User: The target is the YbaK/aminoacyl-tRNA synthetase-associated domain-containing protein: MEIYDYLDTHGIEYERHDHPPVFTCEDVNRLVPELPGMKTKNLFICDNKGKQHFLVTLPDEKSVDLKSFGEALSVKKLRFASAGRLEKHLKLEPGAVTILGVMNDDARQVRVIVDQAIWEADALQCHPLVNTATLVIALDQVRKFLDATGHEATVMDVPSRN

The starting minibinder is: GEENYLSAAEVEKRLKAMKAEVKKMIDAGKSEKEVIAYAYNFVKALAKKADVDQAERAWKFFFDLKEEIKMTYAKLNQ

Modelled complex:
């Protein structure tokens, strides 16, 4: 199911902002008008054996400390999940990871982890699998989305390197 | 080990150099598939030399570049 069809079917409100293609976070800041909502990054990671998968949403400027994060989760050796695992679980390509991808995790095998700062924001900026649009989604609509997909967010202060 | 990861600045420099090579390949008449495969393999190798944050940014750079490449070839075929 396409992202917009899913959002509309489940009554999830969003603001769509179309813009020219952008290639870096710096380009986004220069080429796209200032939008409301927190800029986010999304990491698809797994444990060393690839048995547990996590979609981690955090502020764009925050640098995750994977060792400390693994300790906080009681998971040995977190690592970046392969492109094959990303496609299998979320139907996403590398470089297009978004919290919205959990709509494709029918088996609820991906744990959603959200940084505390994200959970305290009024709205988030999300990409709808293209580099020419940004969605601004109020946090209560993000919660509604996660309820619709059947995912419970684990909210924590994601350990950072700075 | 983690002390041997490329800096953010070095990752950006290599991505820009790869994009410049993509332009040369297009100008030389390489196929869309060849150009995308080059960029994909470049970023795959680069991501292994970077921490998780820089690897994610490199893959996003690839995704955005792939869309630009597709648009370029669509215009060339008009």
């Amino acid at each position: 199911m396409e992202i917009y069809d899913y959002l509309d079917t489940h009554g999830i409100e969003y603001e769509r902002h179309d813009h020219p293609p952008v290639f870096t976070c710096e380009d986004v800041n220069r080429l796209v008008p200032e939008l409301p909502g927190m800029k986010t990054k999304n990491l698809f990671i797994c444990d060393n054996k690839g048995k547990q998968h996590f979609l981690v949403t955090l502020p764009d400027e925050k640098s995750v400390d994977l060792k400390s994060f693994g300790e906080a989760l009681s998971v040995k050796k977190l690592r970046f999940a392969s492109a094959g695992r990303l496609e299998k679980h979320l139907k996403l390509e590398p470089g297009a990871v978004t919290i919205l991808g959990v709509m494709n995790d029918d088996a609820r095998q991906v744990r959603v982890i959200v940084d505390q700062a994200i959970w305290e924001a009024d709205a988030l900026q999300c990409h709808p699998l293209v580099n020419t649009a940004t969605l601004v989604i109020a946090l209560d609509q993000v919660r509604k989305f996660l309820d619709a997909t059947g995912h419970e967010a684990t909210v924590m202060d994601v350990p950072s390197r700075n | 080990g983690e002390e041997n990861y490329l800096s953010a600045a070095e990752v950006e420099k290599r991505l820009k150099a790869m994009k410049a090579e993509v332009k040369k390949m297009i100008d030389a008449g390489k196929s869309e598939k060849e150009v995308i495969a080059y960029a994909y393999n470049f970023v795959k190798a680069l991501a292994k030399k970077a921490d998780v944050d820089q690897a994610e940014r490199a893959w996003k750079f690839f995704f955005d570049l792939k869309e630009e490449i597709k648009m370029t070839y669509a215009k060339l075929n008009q």

Reply: Every structure and outcome here reflects a computed prediction of the interface, not a laboratory measurement.

User: Binder Glu56 rests against target Leu43, and binder Phe63 against target Glu93, Gly95, Ala96, Leu129 and Val130. Would aspartate in place of Glu56, with tryptophan in place of Phe63, strengthen the grip?

Reply: No, the predicted grip is far weaker, with no reliable bound arrangement. Aspartate may be too short or tryptophan too bulky, but their effects cannot be separated.

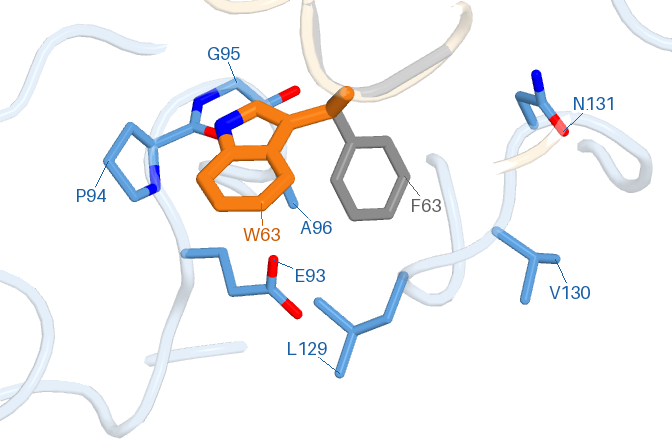
Tryptophan (orange) in place of binder Phe63 (gray), overlaid on the earlier pose, with target residues including Glu93 and Leu129 in blue. In every panel, a dashed line is a polar contact in that particular model; the discussion ignores those that don't recur across predictions.

User: Binder Arg57 sits near the like-charged target Lys41, and binder Leu65 grazes target Phe23. Would isoleucine in place of Arg57, with phenylalanine in place of Leu65, be a step backward?

Reply: Yes, predicted binding worsens, and the binder's placement becomes uncertain. Any relief from charge repulsion seems outweighed, though either mutation could be responsible.

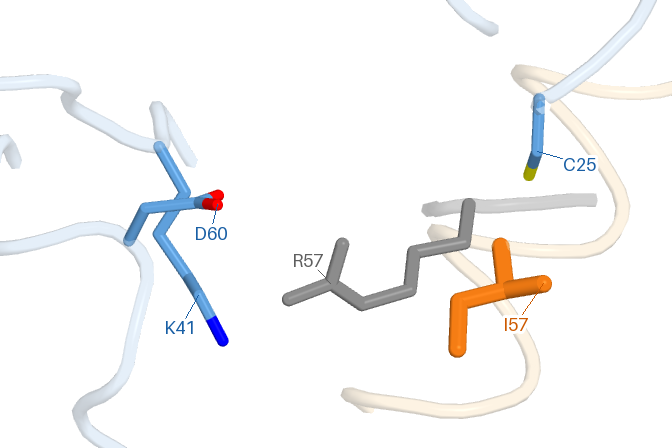
Isoleucine in place of binder Arg57, with target Cys25, Lys41 and Asp60.

User: Binder Lys66 forms a salt bridge with target Glu93. Is asparagine in its place an upgrade?

Reply: No, a steep predicted downgrade. No convincing pose emerges, probably because short, neutral asparagine cannot replace the charge pairing.

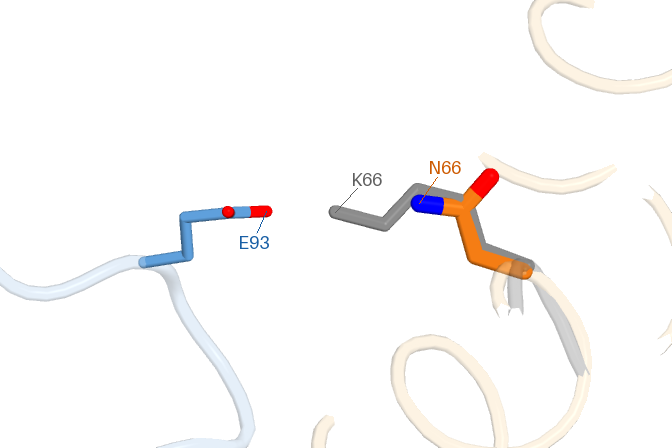
Asparagine in place of binder Lys66, overlaid on the earlier pose beside target Glu93.

User: Binder Asp53 makes salt bridges to the target's Lys41 and Arg161, touches its Ser63 and hydrogen-bonds to its Val64 backbone. Is glutamate in place of Asp53 likely to hurt?

Reply: Yes, it is predicted to hurt badly, leaving the docking unresolved. The charge is preserved, so the extra methylene likely pushes the carboxylate out of a closely fitted polar network.

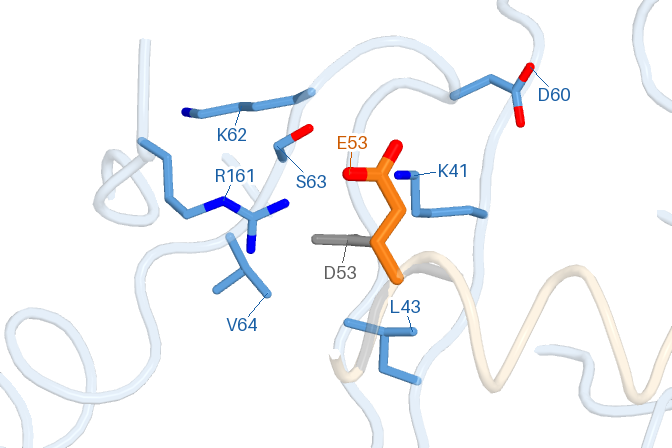
Glutamate in place of binder Asp53, overlaid on the earlier pose near target Lys41, Ser63, Val64 and Arg161.

User: Binder Trp59 lies against target Phe80 and Pro94. Tell me whether the variant with threonine in its place gains or loses affinity.

Reply: It loses a great deal of predicted affinity and has no dependable pose. Threonine presumably cannot span those two rings as the broad indole does.

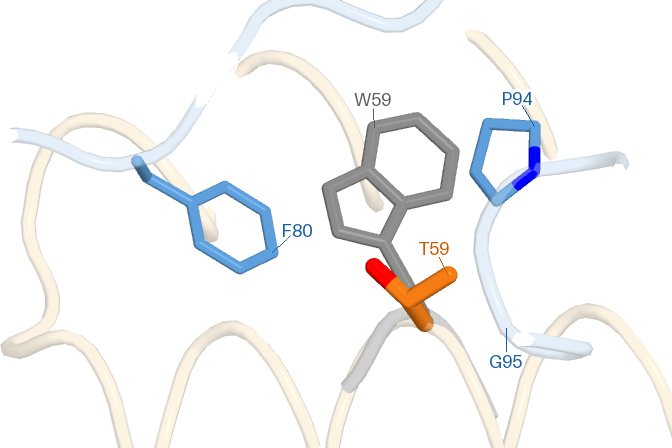
Threonine in place of binder Trp59, overlaid on the earlier pose by target Phe80 and Pro94.

User: Binder Glu68 contacts target Phe23. Would tyrosine in its place strengthen the grip?

Reply: Yes, it strengthens predicted binding, and this variant becomes the incumbent, the design being built on. Tyrosine still meets Phe23, whose ring likely prefers an aromatic neighbor to a carboxylate. Binder Lys19 also reaches Phe23, and binder Met71 meets target Pro21.

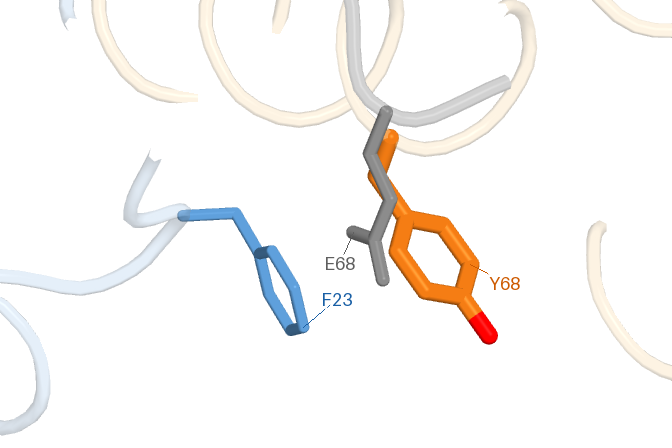
Tyrosine in place of binder Glu68, with target Phe23.

User: Binder Phe63 sits between the target loops bearing Gly95 and Leu129, and binder Glu67 touches target Asn131. Would valine in place of Phe63, with aspartate in place of Glu67, be a step backward?

Reply: Yes, modelled binding worsens sharply, with no trustworthy placement. Both side chains shrink and may fall short of the loops, but neither can be blamed individually.

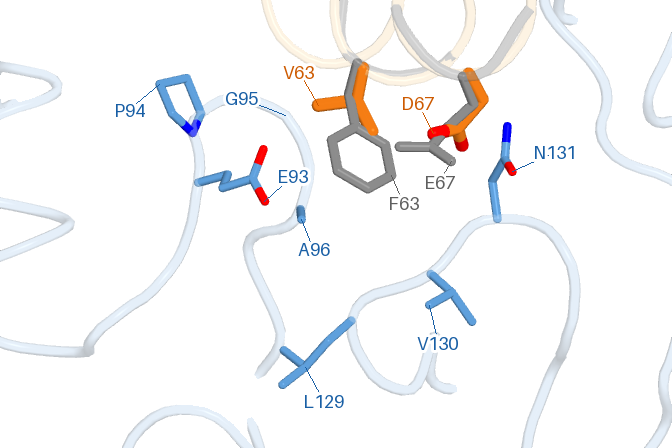
Valine and aspartate in place of binder Phe63 and Glu67, overlaid on the earlier pose near target Gly95, Leu129 and Asn131.

User: Asp51, in a binder loop, forms a salt bridge with target Arg161. Is glutamate in its place an upgrade?

Reply: No, a large predicted downgrade, with the pose in doubt. Since the charge stays, the bridge or the loop's shape may depend on aspartate's shorter length.

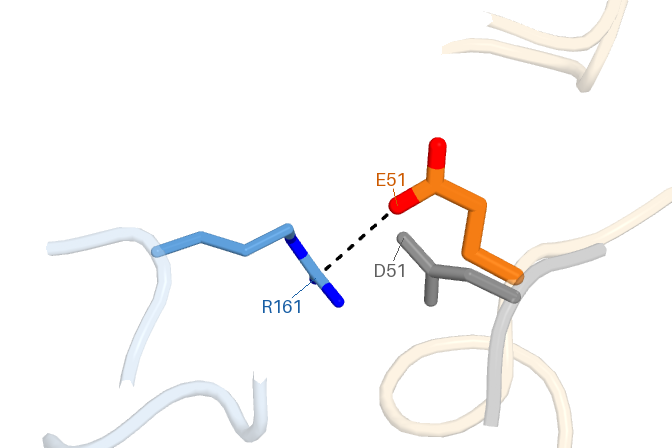
Glutamate in place of binder Asp51, with target Arg161.

User: Glu2, in a binder loop, has no consistent target contact. Is histidine in its place likely to hurt?

Reply: Yes, the computed interaction suffers greatly, and no clear pose remains. The contacts do not explain this.

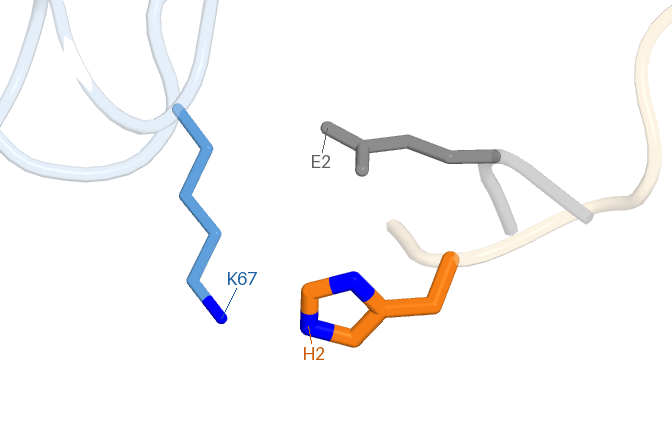
Histidine in place of binder Glu2, overlaid on the earlier pose with target Lys67.

User: Tell me whether phenylalanine in place of binder Asp51, the charge partner of target Arg161, gains or loses affinity.

Reply: Predicted affinity falls steeply, and the binder cannot be placed reliably. Phenylalanine cannot form the salt bridge, and glutamate's failure suggests that geometry matters here too.

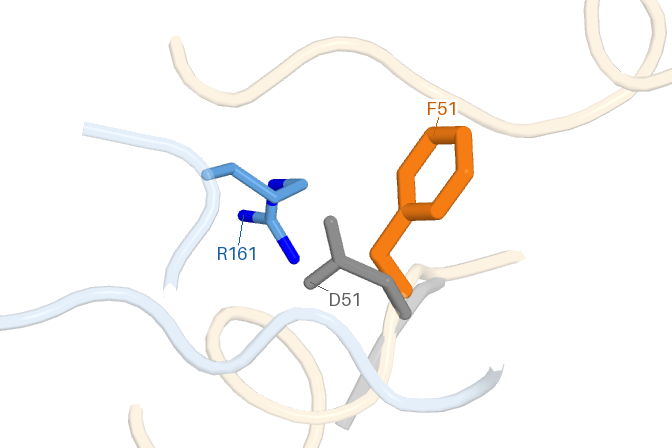
Phenylalanine in place of binder Asp51, overlaid on the earlier pose beside target Arg161.

User: Binder Lys66 pairs with target Glu93, and binder Tyr68 meets target Phe23. Would serine in place of Lys66, with tryptophan in place of Tyr68, strengthen the grip?

Reply: No, the modelled grip weakens greatly, and the docking is uncertain. Losing the salt bridge is a plausible cause, as with asparagine, while tryptophan's own effect is unknown.

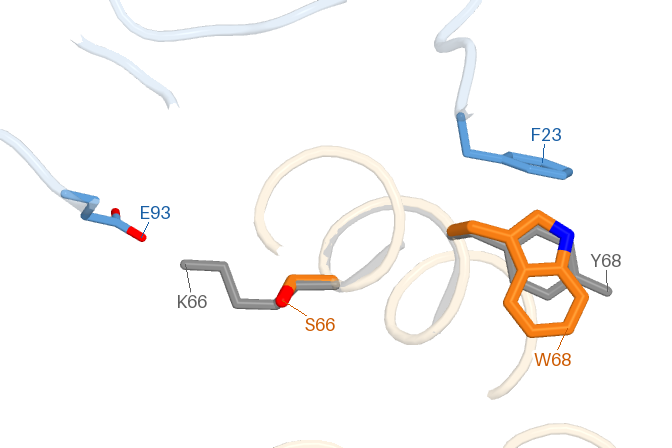
Serine and tryptophan in place of binder Lys66 and Tyr68, overlaid on the earlier pose with target Glu93 and Phe23.

User: Binder Asp64 touches target Val22, Phe23 and Asn131, hydrogen-bonding to the last. Would leucine in its place be a step backward?

Reply: No, a predicted step forward, and it joins Tyr68 in the incumbent. Leucine leaves Asn131 and lies along target Val22, Phe23, Thr24 and Cys25. Covering this largely nonpolar stretch probably outweighs the lost hydrogen bond. Binder Glu67 and Met71 now reach Phe23, while binder Lys19, Phe63 and Met71 lose touch with target Phe23, Val130 and Pro21, respectively.

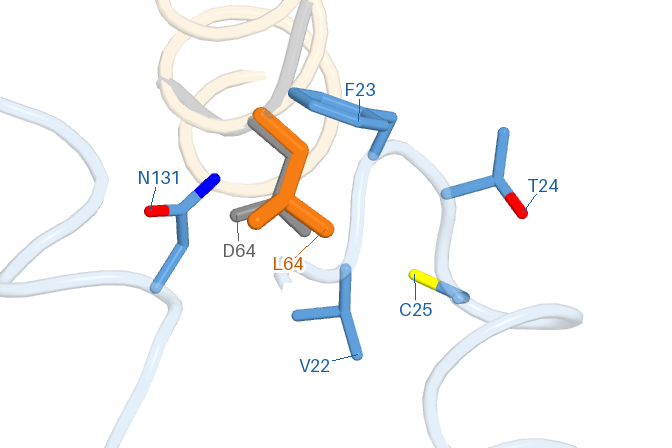
Leucine in place of binder Asp64, with target Val22 through Cys25 and Asn131.

User: Binder Val52 nestles against target Leu66 and Phe80. Is leucine in its place an upgrade?

Reply: No, a predicted downgrade. Leucine keeps both partners and adds target Leu43 and Ile45, and binder Asp53 gains a hydrogen bond to target Ser63. However, binder Ala55 parts from Phe80, so the extra bulk may shift the helix unfavorably.

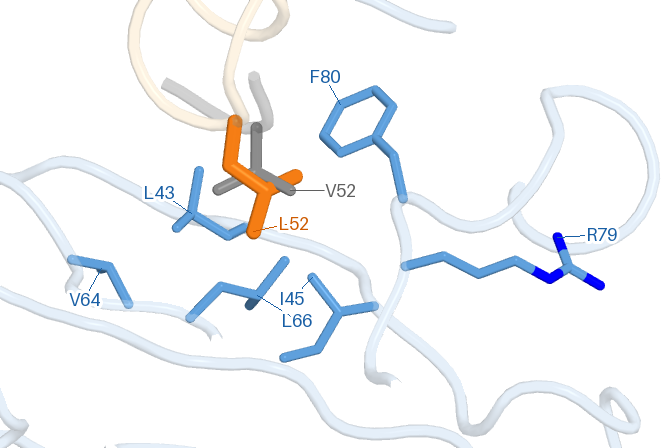
Leucine in place of binder Val52, with target Leu43, Ile45, Leu66 and Phe80.

User: Binder Lys60 only brushes target Cys25 and Gly95. Is threonine in its place likely to hurt?

Reply: No, the predicted interaction stays about the same, and the incumbent keeps lysine. Threonine just skims Gly95, suggesting that this position contributes little.

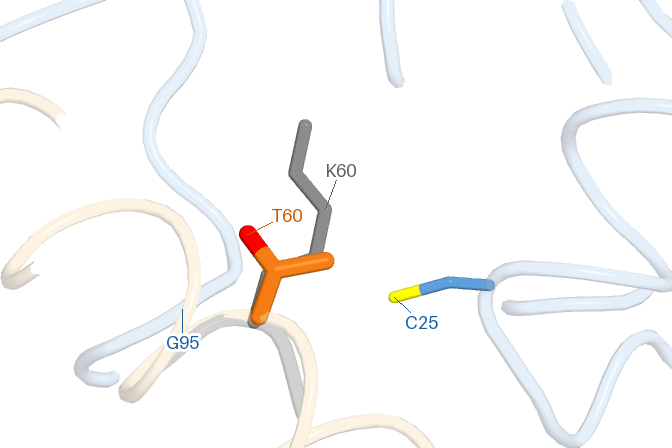
Threonine in place of binder Lys60, with target Cys25 and Gly95.

User: Binder Ala55 touches target Phe80, while binder Phe61 makes no lasting target contact. Tell me whether threonine in place of Ala55, with valine in place of Phe61, gains or loses affinity.

Reply: It gains predicted affinity, and both mutations enter the incumbent. Threonine stays against Phe80, valine grazes target Cys25, and binder Lys60 settles onto target Gly95. Threonine may fill space better, or valine may ease the helix's seating; neither is tested alone.

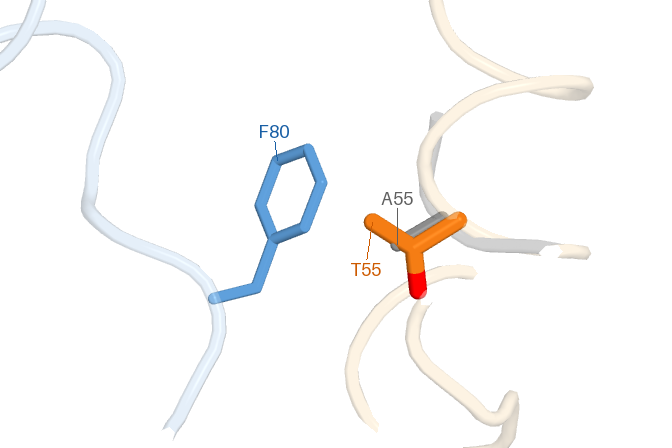
Threonine in place of binder Ala55, with target Phe80.

User: Binder Trp59 still spans target Phe80 and Pro94. Would alanine in its place strengthen the grip?

Reply: No, the predicted grip is much weaker, so tryptophan stays. Alanine retains only Pro94. Binder Glu56, Lys60 and Leu64 also draw away from target Lys41, Lys39 and Cys25, respectively. As with threonine, a small side chain seems unable to anchor the helix.

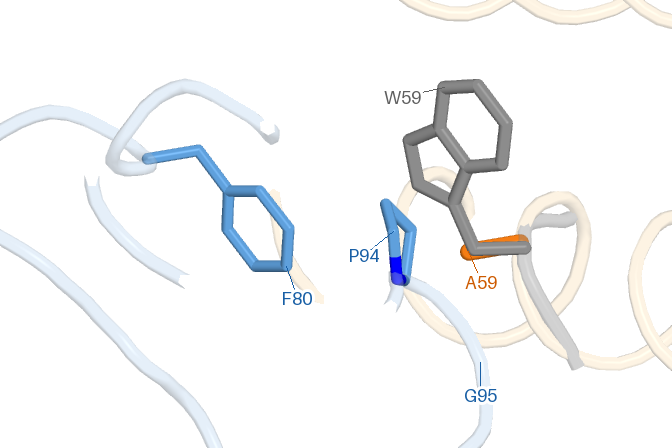
Alanine in place of binder Trp59, with target Phe80, Pro94 and Gly95.

User: Which design ranks best overall, and what does this target want?

Reply: The best has threonine in place of Ala55, valine in place of Phe61, leucine in place of Asp64 and tyrosine in place of Glu68. It ranks far above the start, with a confidently predicted interface: GEENYLSAAEVEKRLKAMKAEVKKMIDAGKSEKEVIAYAYNFVKALAKKADVDQTERAWKVFFLLKEYIKMTYAKLNQ

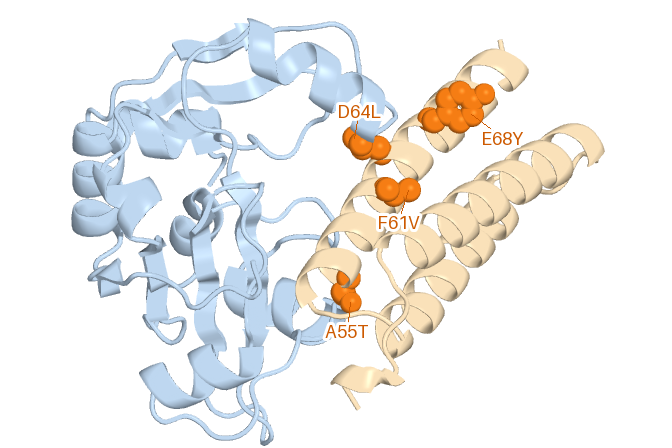
The final complex, with the target pale blue, the binder pale orange and side chains differing from the start as orange spheres.

The predictions favor an interface carried by the binder's third helix and the loop before it. They favor aspartates at binder positions 51 and 53, both facing target Arg161 and the latter also Lys41, and lysine at 66 for target Glu93.

For packing, they favor tryptophan at binder position 59 across target Phe80 and Pro94, with leucine at 64 and tyrosine at 68 around target Phe23. Binder Phe63, Thr55 and Val61 look worth keeping, though that evidence comes only from paired mutations. Binder position 60 tolerates threonine.

They disfavor lengthening either aspartate, removing the charge at binder position 51 or 66, shrinking binder Trp59 or enlarging binder Val52 to leucine. Even a position without steady contacts, such as binder Glu2, is not necessarily free to change.